Researcher: The target is an orphan protein from Pseudoalteromonas, or possibly one domain of it. Its sequence is MLIGAFLLWLPLSGHAHQLKAALSTVVVNETSSELELTHRYYLHDVEHAVAHLFGDEADIFSDRTAQNKFAEYVHAHIRLKQPNGQLLTLRNAGARIHKPFFFVYQQSTLPDDTARLSMQNTVLRDVWCAQVNMVNFKVHNTTRSLHFDGNDDWLSVNLEP

The starting design is a 63-residue minibinder: SFERLEKILRAEFPPEEAEILLDYIKENGFDAPEDSDDPDIMELGFEMLVVLYPSGFLEELNQ

Computed backbone of the complex, before any changes:
Amino acid sequence: MLIGAFLLWLPLSGHAHQLKAALSTVVVNETSSELELTHRYYLHDVEHAVAHLFGDEADIFSDRTAQNKFAEYVHAHIRLKQPNGQLLTLRNAGARIHKPFFFVYQQSTLPDDTARLSMQNTVLRDVWCAQVNMVNFKVHNTTRSLHFDGNDDWLSVNLEP
Amino acid sequence: SFERLEKILRAEFPPEEAEILLDYIKENGFDAPEDSDDPDIMELGFEMLVVLYPSGFLEELNQ
């Protein structure tokens, strides 16, 4: 009697969405007249990145210093500018863990002209070359997106309604 | 189109998760899962974007 190994081969479809990815949102706070940026990273990716970037003793969940180091790293790898080339000042507005994510917050004074912005986002792309950083600009009741992968440097988004 | 979104989600997610996403999107819009106060929905919303990225669906929405 031949009992076949019917379980030796299983397709990986349906569970193979394994991009190294992050999501950022950019919104306008009308009350404060500021841009607010929220960056989401998988907590386990941050743990690996902190170990790689800052050394083996970083325990991201219990070590506020390691959390702050990662937030500063994010801050240094994201830039935003106006069409005239003027950089916006992105202020570090803190970080928070809410499993399964590590959140990093930034704020900027809202520029006079938001019709078109340019962004640079290289976060974790020096750790994983396959990293994709997705950014959703939620301005003027619409969403426009930038997706940073490969050798992307500066990308521009048109935010006019 | 919603039909294409539904086809992708049903192919890539377990049935129960696909139904949660589709029902939430029908009620609240495509962008709502990622912004949800419910951490389980927010996580699914992010996973949805990751799944949709290689399909080109997100680029079509950006038009």

Where does it sit?

Modeller: On a face of strands and their neighbouring loops. All structures and binding outcomes here come from computation rather than measurement. The binder's third helix lays Phe46, Leu49 and Tyr53 across a largely hydrophobic patch that includes target Leu19, Leu23, Phe101 and Met134. The preceding loop reaches target Arg40 and Lys138, and the fourth helix meets target Ser145 and His147.

Researcher: Call the best design so far the template. Is E12G/D31E/E59Y an improvement or a regression?

Modeller: A predicted regression. The binder's loop gains a salt bridge from Glu31 to target Lys138, but Tyr59 in its fourth helix loses the glutamate's hydrogen bond to target His147. Gly12 may also loosen the first helix.

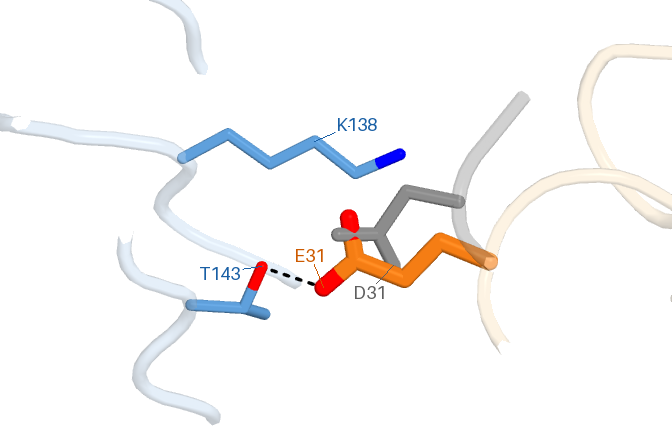
D31E beside target Lys138 and Thr143, with the old side chain gray, the new one orange and target residues blue. Here and below, any dashes link polar atoms that lie close in one sampled model; some don't hold up in repeat predictions, and the text doesn't count them.

Researcher: Would S1M/G45F/L49M be preferred over the template?

Modeller: Yes, it is predicted to bind better and becomes the template. In the third helix, Phe45 rests on target Leu23, where glycine made no lasting contact, and Met49 still covers target Leu23 and Met134. Binder residue 1 stays off the interface. Extra hydrophobic burial is a plausible cause, though the binder also shifts and rearranges its loop's polar contacts.

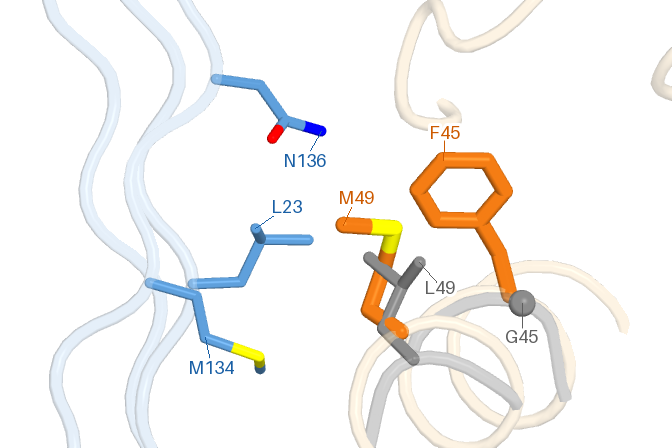
L49M and G45F with target Leu23, Met134 and Asn136.

Researcher: Does D35W/S36D/M42W strengthen binding?

Modeller: No, predicted binding gets far weaker, and the mutant cannot be placed reliably. In the template, loop residue Asp35 pairs with target Arg96, and Met42 in the third helix lies against target His98, Phe101 and Phe103. Two tryptophans may overcrowd that corner.

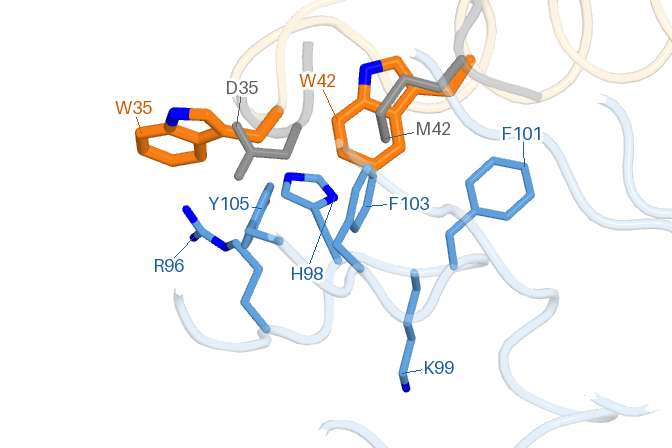
D35W and M42W with target Arg96, His98, Phe101 and Phe103.

Researcher: Suppose someone swaps in D35P/E59D. Is that an upgrade?

Modeller: Yes, a predicted upgrade, and both changes carry forward. Binder Pro35 gives up the aspartate's salt bridge and hydrogen bonds, nestling against target His98 and Phe103. Binder Asp59 hydrogen-bonds to target His147, which Glu59 only grazed in the previous template. Proline may stiffen the loop, but either change could be responsible.

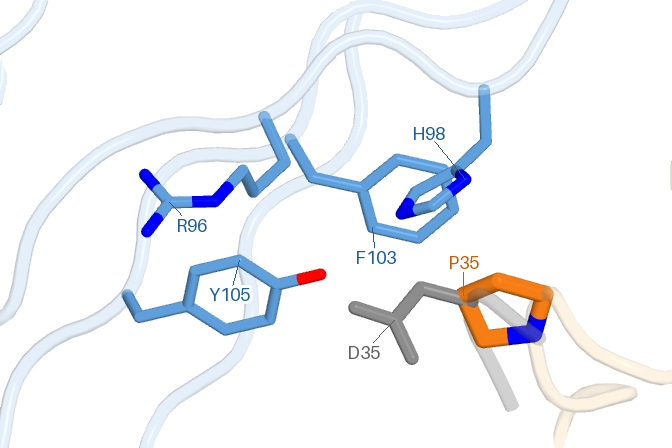
D35P with target Arg96, His98, Phe103 and Tyr105.

Researcher: Should I expect F46M/L61F to boost binding?

Modeller: No, expect a steep decline. Binder Met46 keeps most of the ring's neighbours but loses target Arg40, and a flexible chain may fill that space less well. In the fourth helix, Phe61 leans on target Thr143, while Asp59 loses its bond to target His147.

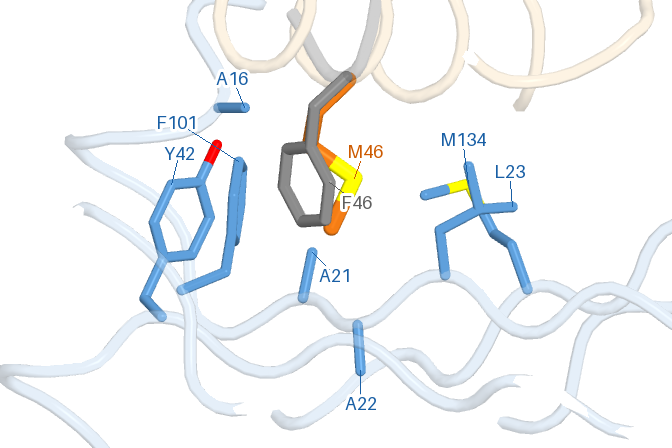
F46M among target Ala21, Ala22, Leu23, Tyr42 and Phe101.

Researcher: Is E17V/N62Y a step forward or back?

Modeller: A long step back in predicted binding. Residue 17, in the second helix, has no stable target contact either way. Binder Tyr62 lies against target Thr143 and Arg144 but loses the asparagine's hydrogen bond to the backbone of target Ser145, and the binder shifts. That bond may help position the fourth helix.

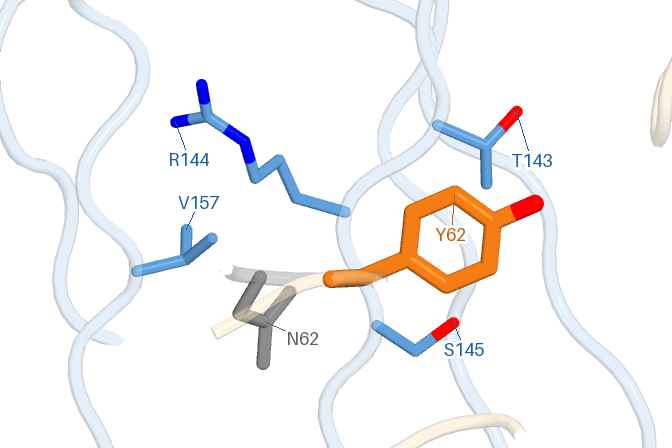
N62Y beside target Thr143, Arg144 and Ser145.

Researcher: Would M49Y/N62A engage the target better than the template?

Modeller: No, the template is predicted to bind far better. Binder Tyr49 keeps the methionine's partners and adds a hydrogen bond to target Asn136, but binder Ala62 loses the bond to target Ser145. That loss, or tyrosine's bulk, could outweigh the gain.

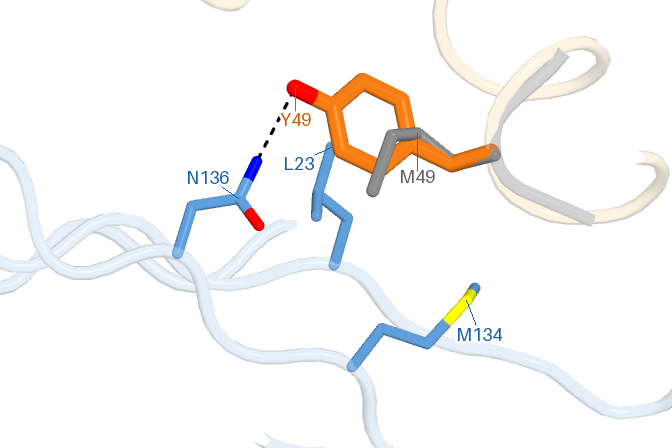
M49Y with target Leu23, Met134 and Asn136.

Researcher: Does D31T/S36G/M42Q make binding stronger?

Modeller: Yes, modelled binding strengthens, and this mutant is the new template. Binder Met42 had only glancing contacts, whereas Gln42 hydrogen-bonds to target Arg40 and rests on target Phe101, so an amide seems to suit this mixed surface. In the loop, Thr31 replaces a salt bridge to target Lys138 with a hydrogen bond, and Gly36 just brushes target His98. Their contributions can't be separated.

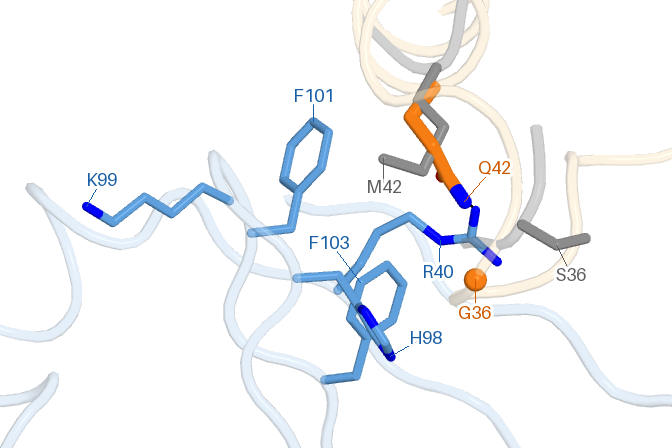
M42Q and S36G with target Arg40, His98 and Phe101.

Researcher: Suppose F30N/D59H/N62Y goes in. Would that be an upgrade?

Modeller: No, a large predicted downgrade. Binder loop residue 30 loses its packing and backbone hydrogen bond with target Thr143. Binder His59 and Tyr62 drop the bonds to target His147 and Ser145, and the tyrosine's broader packing apparently doesn't compensate.

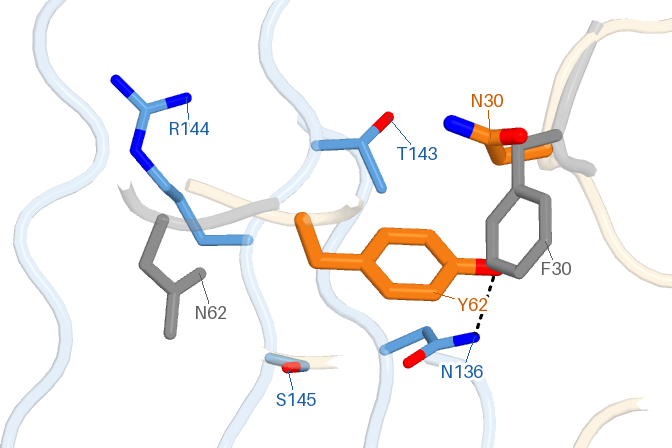
N62Y and F30N near target Asn136, Thr143, Arg144 and Ser145, with the old binder laid onto the new pose.

Researcher: Should I expect a boost from E47A/Y53W?

Modeller: No, expect a decline. Binder Trp53 keeps the tyrosine's contacts with target Leu19, Val132, His147 and Asp149, even adding a hydrogen bond to that histidine. Binder residue 47 is marginal either way. Binder Leu61 loses a backbone bond to target Arg144, but the contacts don't clearly explain the result.

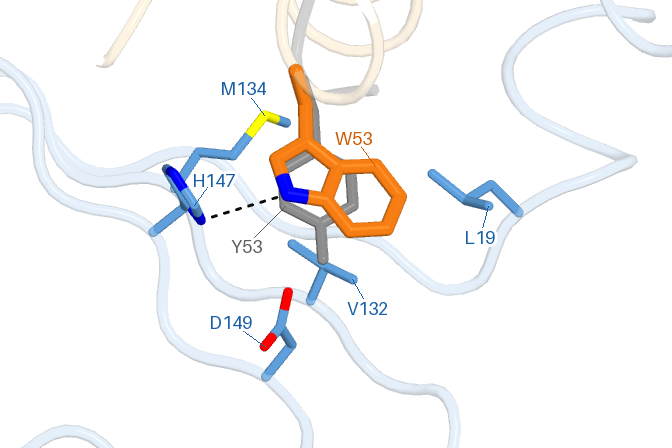
Y53W with target Leu19, Val132, His147 and Asp149.

Researcher: Is E43K/Y53H/L61F an improvement or a regression?

Modeller: A large computed regression. Binder His53 retains only target His147, suggesting the smaller ring cannot span the site. Binder Phe61 comes away from target Arg144, and neighbouring Asn62 loses its bond to target Ser145. Binder residue 43 only skims the surface, before and after.

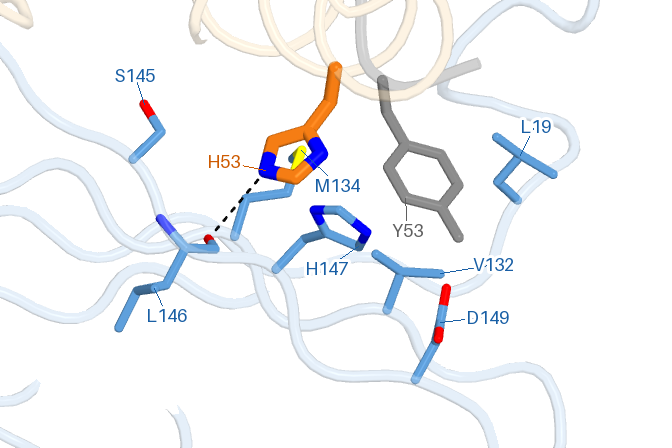
Y53H with target Leu19, Val132, His147 and Asp149.

Researcher: Would P33D/F46I/Y53W be preferred?

Modeller: No, the predictions strongly favor the template. Binder Ile46 no longer reaches target Ala21, Ala22 or Arg40, perhaps because a short, branched chain cannot stand in for a ring. The loop's Asp33 meets target Leu23 but loses proline's backbone bond to target Arg40. The binder shifts, leaving its Trp53 with only target His147.

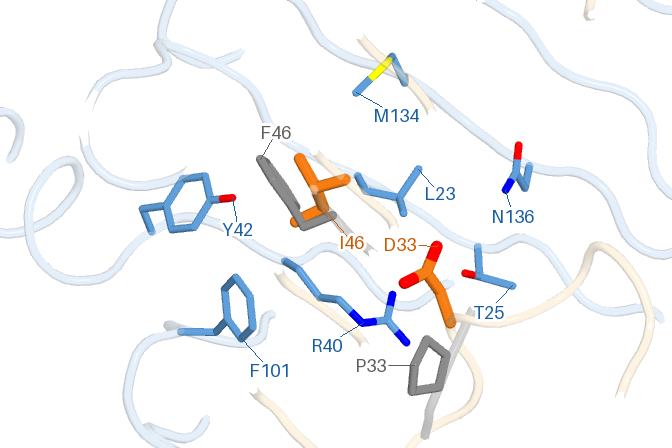
F46I and P33D with target Leu23, Arg40, Tyr42 and Phe101.

Researcher: Does P35S/L61I/N62G strengthen binding?

Modeller: No, computed binding is much weaker. Binder Ser35 adds hydrogen bonds to target His98 and Tyr105, and residue 61 moves its backbone bond from target Arg144 to Ser145. However, binder Gly62 loses the asparagine's hold, and binder Gln42 its bond to target Arg40. Serine and glycine may also add costly flexibility.

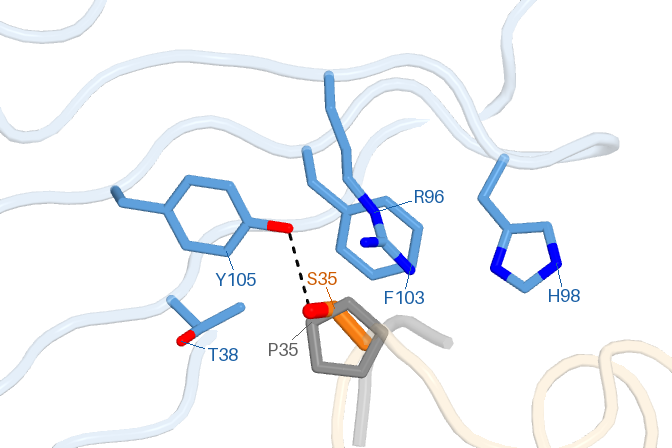
P35S with target His98, Phe103 and Tyr105.

Researcher: Would swapping in Q42W/M49E be an upgrade?

Modeller: No, a severe predicted downgrade, with no dependable bound arrangement. Tryptophan removes the amide that bonded to target Arg40, and glutamate would put a charge where methionine covered hydrophobic target Leu23 and Met134. Either could be to blame.

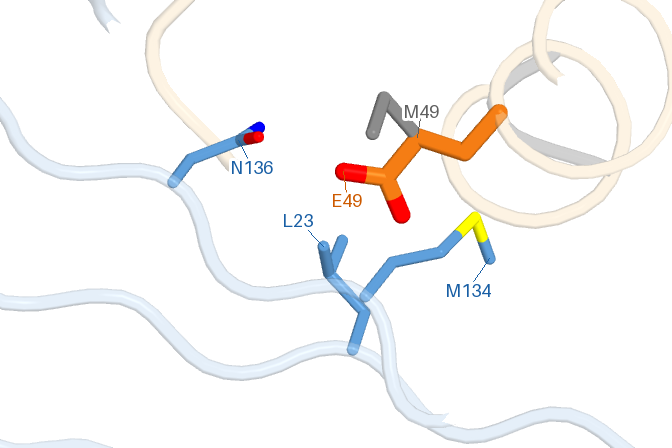
M49E near target Leu23, Met134 and Asn136, with the mutant laid onto the earlier design's pose.

Researcher: Should I expect E12H/P35N/Q42S to help?

Modeller: No, expect binding to fall sharply. Binder Ser42 still bonds to target Arg40 but no longer reaches target Phe101. Binder Asn35 trades target Tyr105 for His98, and binder residue 12 loses its backbone bond to target His15. Several small losses may be adding up.

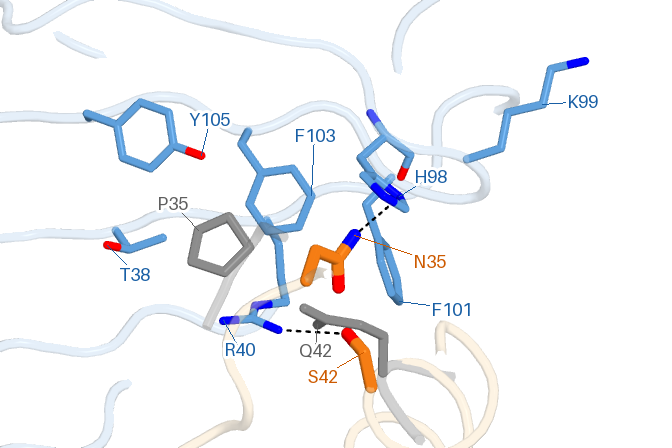
P35N and Q42S with target Arg40, His98, Phe101, Phe103 and Tyr105.

Researcher: Does E17P/P35D/F45M improve on the template or regress?

Modeller: It regresses badly in the prediction. Binder Asp35 forms salt bridges to target Arg40 and Arg96 but gives up proline's packing on target Phe103 and Tyr105. Binder Met45 loses the ring's contact with target Leu23. Pro17 stays off the interface, though it could affect the second helix.

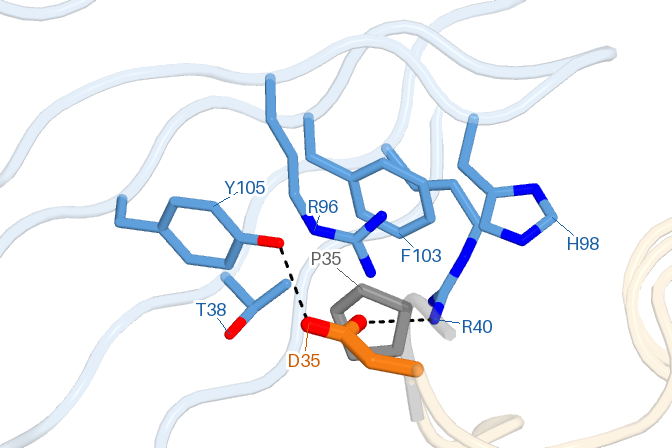
P35D with target Arg40, Arg96, Phe103 and Tyr105.

Researcher: Which design is best overall?

Modeller: The one carrying S1M/G45F/L49M, D35P/E59D and D31T/S36G/M42Q. It is predicted to bind far better than the start, with a confidently modelled interface. Its sequence is MFERLEKILRAEFPPEEAEILLDYIKENGFTAPEPGDDPDIQELFFEMMVVLYPSGFLDELNQ

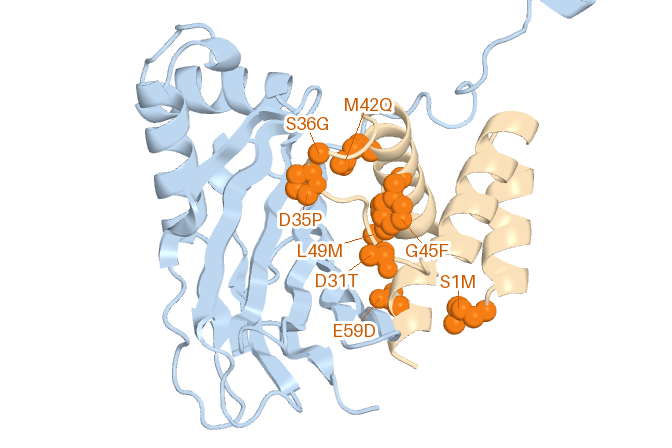
The final complex, with the target pale blue, the binder pale orange and side chains that differ from the start as orange spheres.

Researcher: So what does this target want from a binder?

Modeller: The changes all came in groups, so single-position preferences are inferences. The predictions favor a hydrophobic face on the third helix: Phe46 in the hollow formed by target Ala21, Leu23, Tyr42 and Phe101, with Phe45 and Met49 covering target Leu23. On either side, they favor binder residues that both pack and hydrogen-bond, with Gln42 reaching target Arg40 and Tyr53 reaching target Asp149.

In the binder's loop, they favor Phe30 against target Thr143 and Pro35 against target Phe103 and Tyr105. In the fourth helix, they favor short polar side chains: Asp59 for target His147 and Asn62 for the backbone of target Ser145.

They argue against replacing binder Phe46, Tyr53 or Asn62, since every mutant that does so fares worse, and against tryptophan at 42 or, more tentatively, a negative charge at 49. They also caution against chasing extra hydrogen bonds or salt bridges, which often appear in mutants that lose existing contacts and are predicted to bind more weakly.